Designing a minibinder against LPP20 lipoprotein

The target is LPP20 lipoprotein from Bacteroidaceae.

Target sequence: MKKSSLIFLLLYLLQSFTVWGADNDKNYFVATQTASASSVTVARQKAMLHARNLLATMINGKIKNVSESYIRNQTNTGESADEFITETQMAVKMLLKGAKITDESVISEQKGKYTVCITLQLRKDECLNTLCHTLSESESTQNSFQKDLFMQLWKNE

Starting binder: DEDEDEEADEELVRENLERLKEIRDSKDEIDAFAFQDVESLVVALIDVLDDDVSERLVRLMEKLYDAFFDNAPLNYIKELIDALIEALEDWLAQ

Predicted complex (target, then binder):
Amino acid sequence: MKKSSLIFLLLYLLQSFTVWGADNDKNYFVATQTASASSVTVARQKAMLHARNLLATMINGKIKNVSESYIRNQTNTGESADEFITETQMAVKMLLKGAKITDESVISEQKGKYTVCITLQLRKDECLNTLCHTLSESESTQNSFQKDLFMQLWKNE
Amino acid sequence: DEDEDEEADEELVRENLERLKEIRDSKDEIDAFAFQDVESLVVALIDVLDDDVSERLVRLMEKLYDAFFDNAPLNYIKELIDALIEALEDWLAQ
């Protein structure tokens, strides 16, 4: 499927998909944003910035909550917590860099005003896998990382 | 109500400037949360300020995004934050 959606997108509704089960919102962090400007280039850049910010808000919020719960539920050692936080931040950085543009369209061209719509997404299971891989493989966290606990908290948060 | 809108815009810019300066002056490394804070401050402004200023902010933010995610040196990242601050200070001085 060539559109952002493997499925159609319904911009003003719920980002509904035509394909059930494969690419629904339950499996993706999805951010769809519009912006307007006097040029298409600026409108696109503004929409991209909005979409990146919304996606980062979703992911950072989830990871902050999971990380705080993880630190509370594991053996509390200051060195282990600092290393976990550091490696988690590096993994978050890598995840956000990998976000994919799944739709981009110019949706209005009137009176020198251009409106662009951009959709970014990341697969939730790939986010979890990247976090777990990074924390399991890093020299600073590999011996202390409790993967099963982290995965349980990720699914609960 | 145009005067109220301009006064509200100036207040928002001053609040953003204060927060950007706090981030720039922090001894801490800029992690993903701090970067998101900068991004959110810029997002709050680009729909309310003039197109010329908004375009300047967006271009700087594109550079800052690339620098952050490509692990550029901290001093370069802070130079880009300084450029954001300068853009907003220039707007206030008009």

Every structure and binding effect described here is a computed prediction, and none has been measured.

Problem: The template, meaning the best design so far, is initially the starting binder. What does Phe33Met/Gln36Glu do in its second helix?

Solution: The predicted effect is strongly negative. Phe33 lies against target Asn60 and Gln89, whereas methionine only grazes Gln89. Gln36 hydrogen-bonds to target Thr57 and Asn60, but glutamate pairs with target Lys93 instead, and the binder shifts. The salt bridge apparently cannot repay these losses, and the template stays.

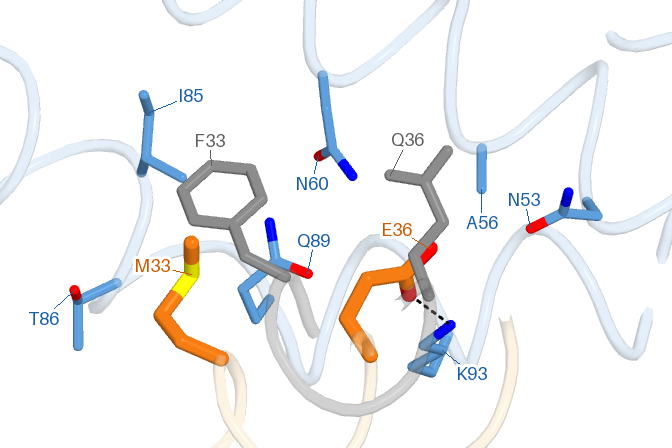
Phe33Met/Gln36Glu near target Asn60, Gln89 and Lys93, with old side chains gray, new ones orange and target residues blue. The close-ups each come from a single predicted structure, whose polar contacts are dashed; a bond that most other predictions lack is treated as absent in the text.

Problem: How does Phe69Asp, in the binder's third helix, fare?

Solution: Its predicted effect is negative, so Phe69 stays. The ring rests against target Lys93, Leu96 and Lys97, while aspartate reaches only Lys97. Lysine has a long hydrocarbon stem beneath its charge, and this patch probably suits a nonpolar partner better than a short acid.

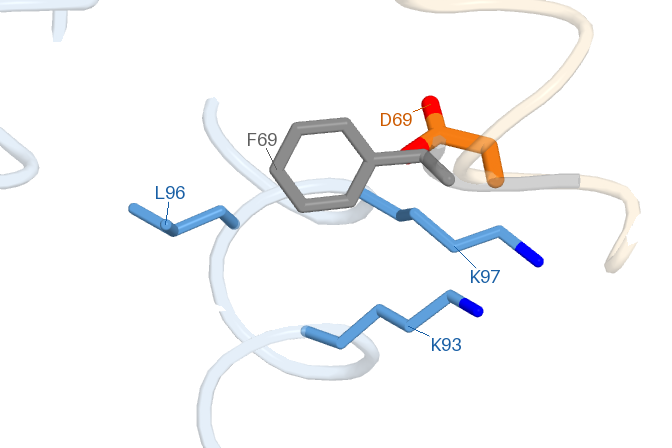
Phe69Asp beside target Lys93, Leu96 and Lys97.

Problem: What about Met61Arg/Phe69Leu, both in the third helix?

Solution: The variant is dropped, with a strongly negative predicted effect. Arg61 keeps methionine's contact with target Leu49 but brings a positive charge close to target Arg52. Leu69 trades target Leu96 for Met94, and the binder repositions. Repulsion is a plausible cause, though neither mutation is tested alone.

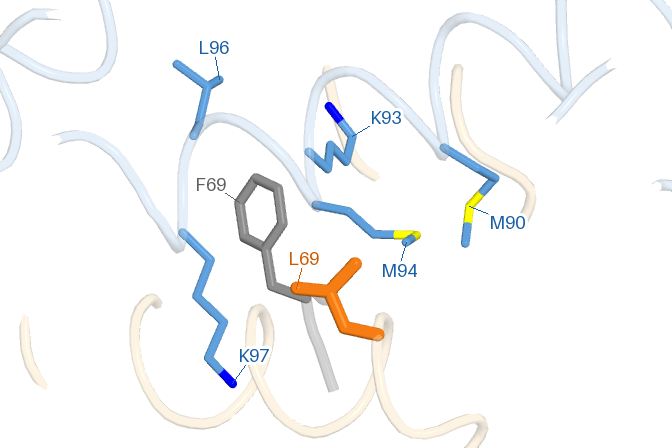
Phe69Leu among target Lys93, Met94, Leu96 and Lys97.

Problem: Does Tyr65Trp, a larger ring in the third helix, matter?

Solution: The predicted effect is neutral, and the template is unchanged. Either ring lies against target Arg52, so the extra surface finds no new partner.

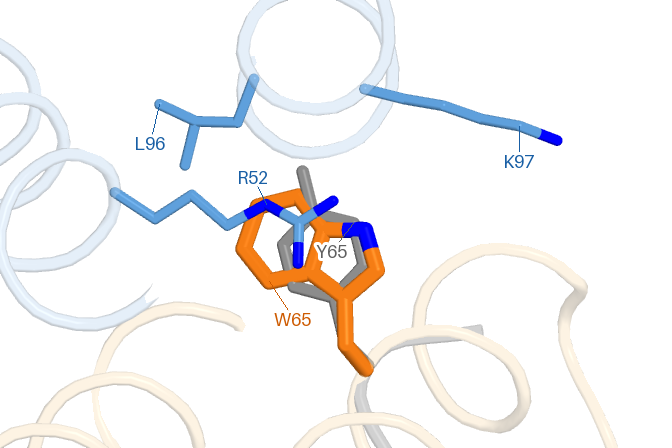
Tyr65Trp near target Arg52, Leu96 and Lys97.

Problem: What follows from Val43Thr in the second helix?

Solution: A neutral predicted effect leaves valine in place. Threonine, similar in shape but more polar, keeps valine's contacts with target His50 and Asn53 and loses Leu49. Elsewhere, binder Asp51 gains a salt bridge to target Lys46 while binder Gln36 loses a hydrogen bond, changes that may offset each other.

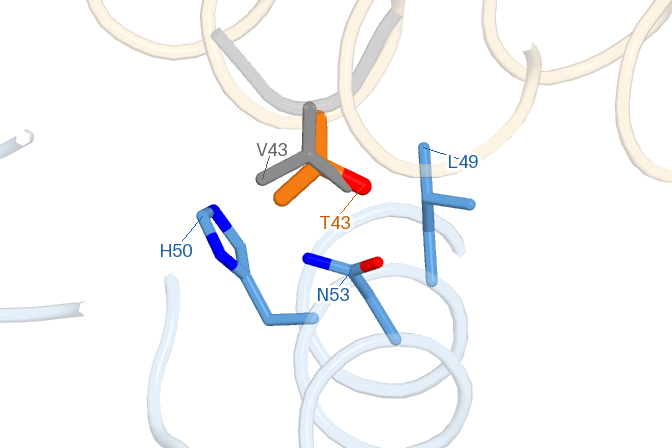
Val43Thr by target Leu49, His50 and Asn53, with the old binder overlaid on the new pose.

Problem: How does the second helix respond to Ser40Leu/Ile46Trp?

Solution: The predicted effect is negative, and neither mutation is kept. Leu40 gives up serine's hydrogen bond to target Asn53 and meets target Phe8. Trp46 retains isoleucine's partners, target Lys46 and Leu49, but the binder moves and its Asp47 lets go of target His50. The added bulk may disturb the fit.

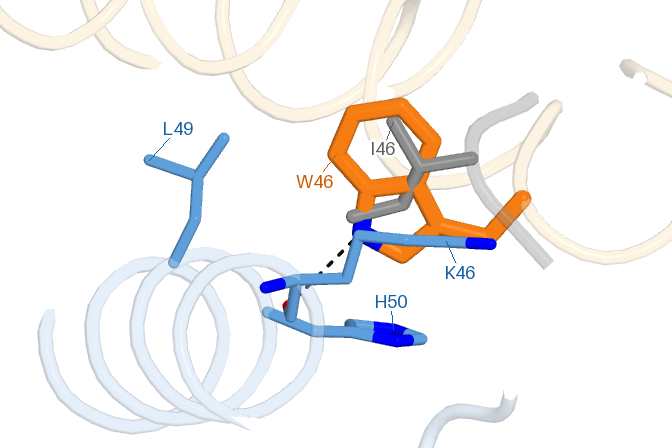
Ile46Trp by target Lys46, Leu49 and His50, with the old binder overlaid on the new pose.

Problem: Glu55Asn removes a charge from the third helix. What is the result?

Solution: The predicted effect is neutral, so Glu55 remains. Both side chains touch target Val42, a nonpolar contact that presumably makes no use of the charge.

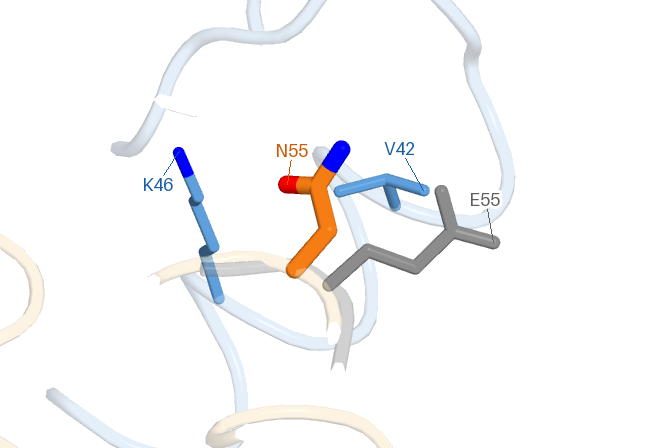
Glu55Asn near target Val42 and Lys46.

Problem: What happens when Phe33Ser/Phe69Ile removes a ring from each contacting helix?

Solution: The template stands, as the predicted effect is neutral. Ser33 replaces the ring's packing against target Asn60 and Gln89 with a backbone hydrogen bond to Gln89. Ile69 keeps only target Lys97, while binder Glu39 gains a salt bridge to target Arg52. Neither ring appears indispensable, at least in this combination.

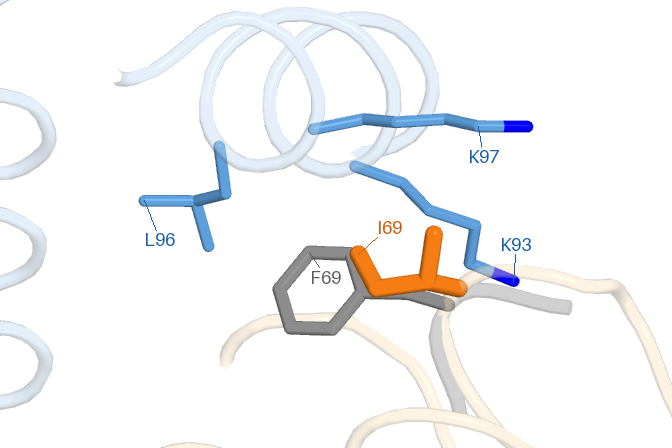
Phe69Ile beside target Lys93, Leu96 and Lys97.

Problem: What does Ala32Ile do early in the second helix?

Solution: The predicted effect is positive, and this variant becomes the template. Alanine touches target Val92 and hydrogen-bonds through its backbone to target Gln89. Isoleucine gives up those interactions to nestle against Gln89 and Leu96. The larger branched side chain likely buries nonpolar surface beyond a methyl group's reach.

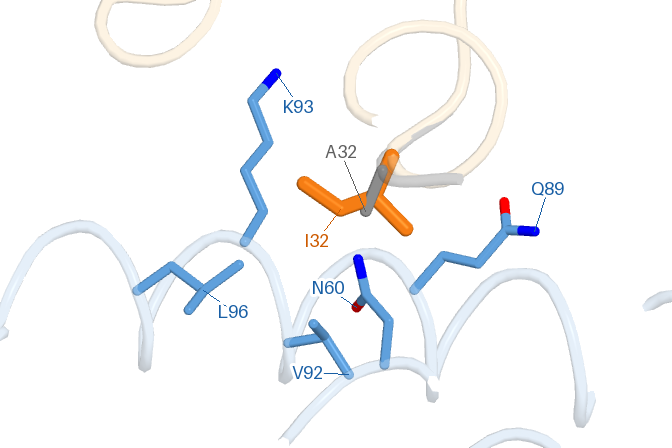
Ala32Ile among target Asn60, Gln89, Val92, Lys93 and Leu96.

Problem: With Ile32 in place, what comes of Ile46Val in the second helix?

Solution: This is neutral in the prediction and is not adopted. Valine still meets target Lys46 and Leu49 and adds a backbone hydrogen bond to Lys46, so isoleucine's extra carbon seems dispensable.

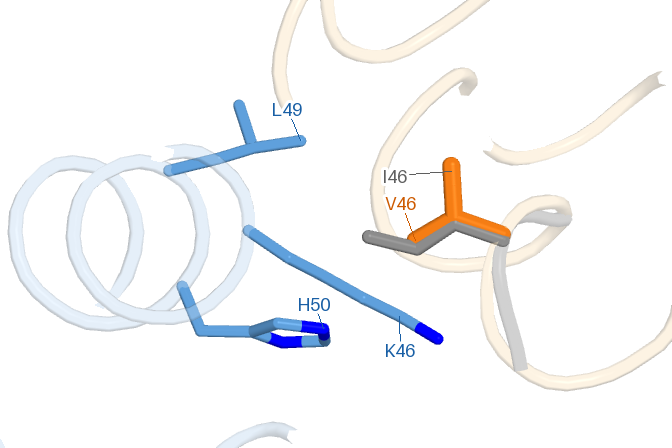
Ile46Val by target Lys46, Leu49 and His50, with the old binder overlaid on the new pose.

Problem: How does Asp47Met/Phe68Trp, spanning the second and third helices, compare?

Solution: The predicted effect is neutral, and the template holds. Met47 exchanges aspartate's hydrogen bond to target His50 for packing against it. Trp68 repeats phenylalanine's packing and backbone hydrogen bond with target Lys93. Binder Ile32 trades target Leu96 for Asn60, and the exchanges appear to balance.

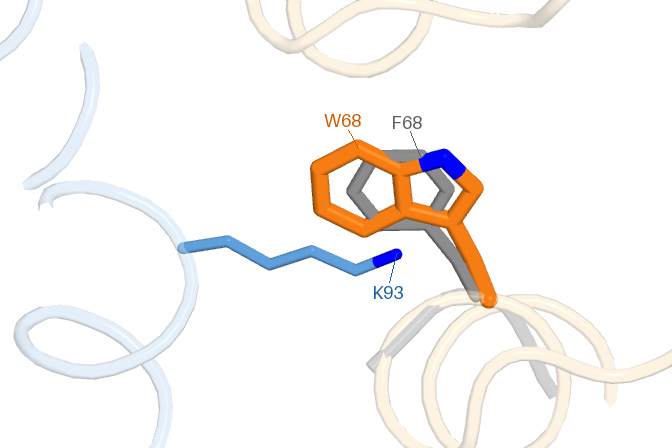
Phe68Trp beside target Lys93, with the old binder overlaid on the new pose.

Problem: Tyr65Asp/Phe68Glu places acids in the third helix, opposite basic target residues. What is the outcome?

Solution: The predicted effect is strongly negative, and the variant is discarded. Asp65 forms a salt bridge with target Arg52, and Glu68 keeps the contacts with target Lys93. However, binder Ile32 loses target Leu96, and binder Phe33 loses target Asn60. Stripping water from the new charges may cost more than they return, but the individual contributions are unknown.

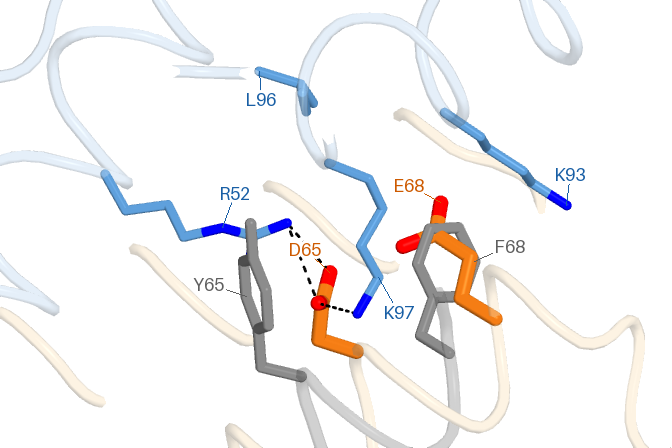
Tyr65Asp/Phe68Glu facing target Arg52, Lys93, Leu96 and Lys97.

Problem: What does Asp51Glu/Tyr65Asn change in the third helix?

Solution: Its predicted effect is neutral, so it is not carried forward. Asp51 has no consistent partner, while the longer glutamate hydrogen-bonds to target Ser38. Asn65 touches target Arg52 as tyrosine does, though binder Glu62 loses its salt bridge there. Position 65 seems not to require a ring.

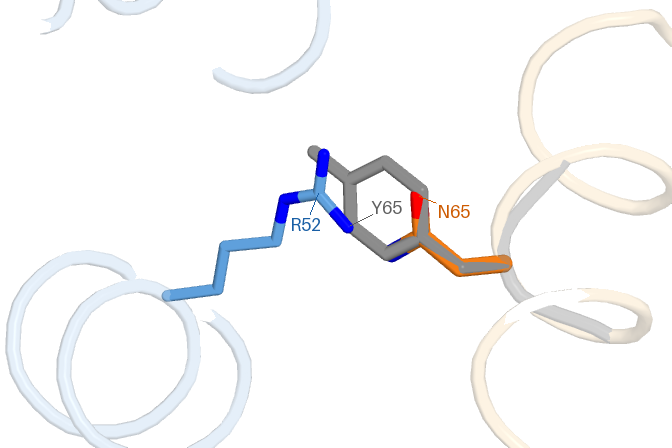
Tyr65Asn beside target Arg52, with the old binder overlaid on the new pose.

Problem: How does Glu39Gln/Val43Ser fare in the middle of the second helix?

Solution: A positive predicted effect makes this the new template. Gln39 loses glutamate's hydrogen bond to target Asn53 but lies against Leu49, Arg52 and Asn53. Ser43 keeps valine's contacts with target Leu49 and Asn53 and now hydrogen-bonds to His50. Binder Gln36 gains hydrogen bonds to target Asn53, and binder Val42 reaches target Leu49. Uncharged polar groups may suit this mixed surface, though the credit belongs to the pair.

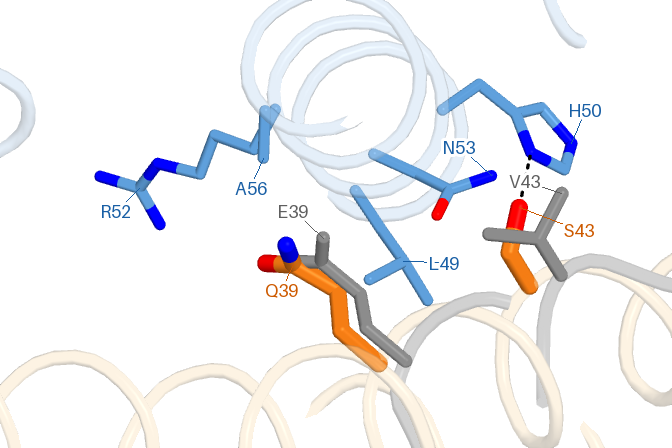
Glu39Gln/Val43Ser facing target Leu49, His50, Arg52 and Asn53.

Problem: From this template, what does Gln39Arg/Phe69Asp do across the two helices?

Solution: The predicted effect is negative, and the template is retained. Arg39 holds target Asn53 but leaves Leu49 and Arg52. Asp69 abandons target Lys93 and Leu96 and forms a salt bridge with Arg52 as the binder shifts. Phe69Asp is unfavorable alone on the starting binder, so arginine need not be the cause.

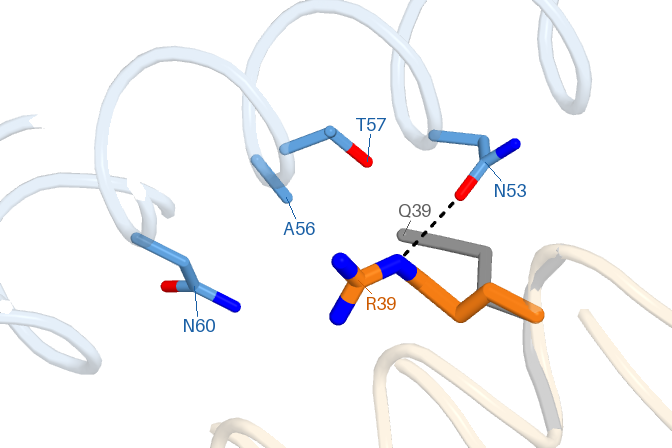
Gln39Arg near target Asn53, Ala56, Thr57 and Asn60, with the old binder overlaid on the new pose.

Problem: What if Ile46Val/Ser54Ala trims a side chain in each of these helices?

Solution: The predicted effect is neutral, leaving the template as it is. Val46 loses target His50 but keeps Lys46 and Leu49, with a backbone hydrogen bond to Lys46. Serine and alanine at binder position 54 both merely brush target Lys46, so little seems at stake there.

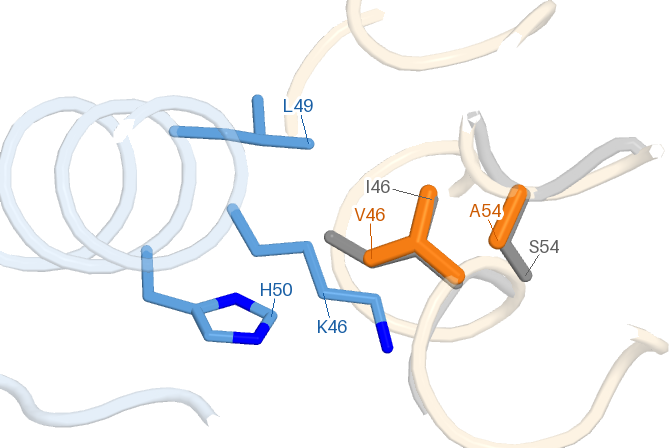
Ile46Val/Ser54Ala near target Lys46, Leu49 and His50, with the old binder overlaid on the new pose.

Problem: Ile46Glu/Phe69Glu puts an acid near a target lysine from each helix. How does it do?

Solution: The variant is set aside for its strongly negative predicted effect. Glu46 hydrogen-bonds to target His50 but no longer covers Lys46 or Leu49. Glu69 keeps target Lys97 and loses Lys93 and Leu96. Neither acid forms a salt bridge, so nonpolar packing is probably lost with little return.

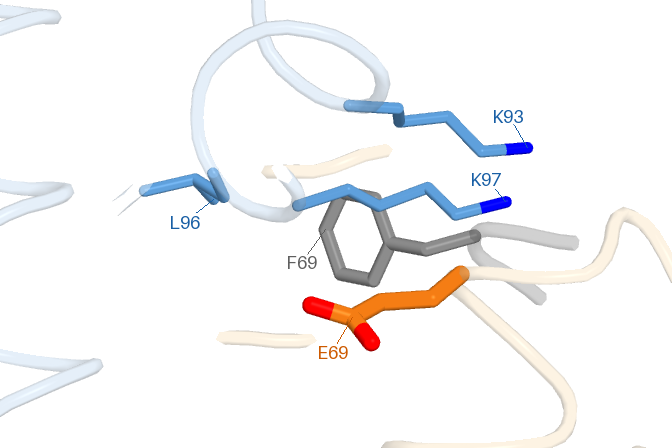
Phe69Glu beside target Lys93, Leu96 and Lys97.

Problem: What results from Ile46Val/Tyr65Ser, in the second and third helices?

Solution: The predicted effect is neutral, and the template stays. Val46 again keeps target Lys46 and Leu49 while losing His50. Ser65 replaces ring packing against target Arg52 with a hydrogen bond, which appears to serve about as well.

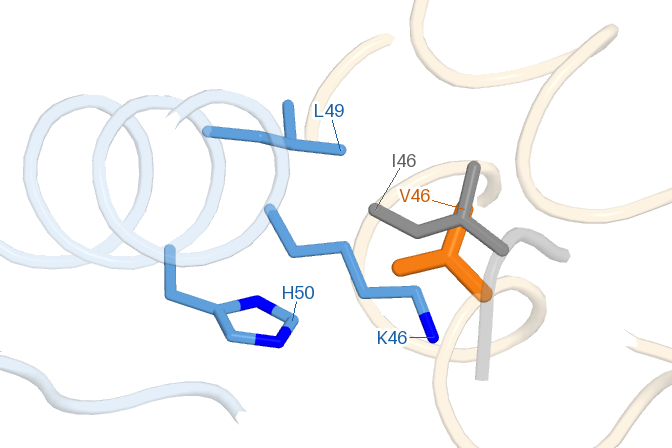
Ile46Val near target Lys46, Leu49 and His50.

The best design overall carries Ala32Ile/Glu39Gln/Val43Ser. It is predicted to improve on the starting binder, and its interface is modelled with confidence.

Final binder: DEDEDEEADEELVRENLERLKEIRDSKDEIDIFAFQDVQSLVSALIDVLDDDVSERLVRLMEKLYDAFFDNAPLNYIKELIDALIEALEDWLAQ

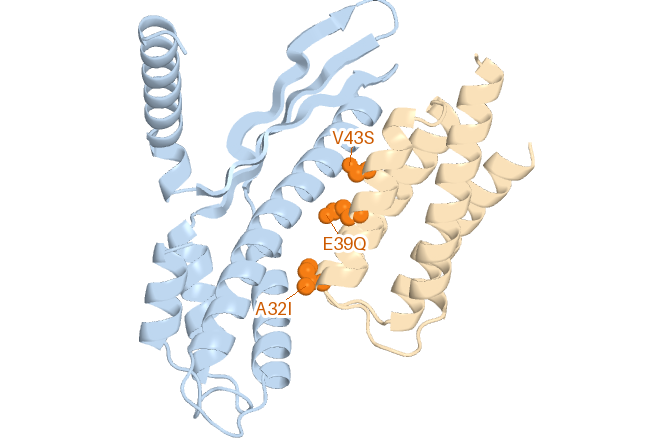
The final complex, with the target pale blue, the binder pale orange and side chains that differ from the start shown as orange spheres.

The predictions favor a binder that combines nonpolar packing with uncharged hydrogen bonding. Near target Gln89, Lys93, Leu96 and Lys97, they favor isoleucine over alanine at binder position 32 and a hydrophobic residue at 69. Along target Leu49, His50 and Asn53, they favor Gln39 and Ser43 together, alongside the hydrogen bonds of Gln36 and Ser40. Binder position 46 accepts isoleucine or valine against target Lys46 and Leu49, and position 65 tolerates both aromatic and uncharged polar residues opposite target Arg52.

The predictions discourage matching the target's positive charges with acids at the expense of packing, most clearly at binder position 69. On weaker evidence from paired mutations, they also argue against acids at 36, 46, 65 and 68, arginine at 61, and added bulk at 40 and 46.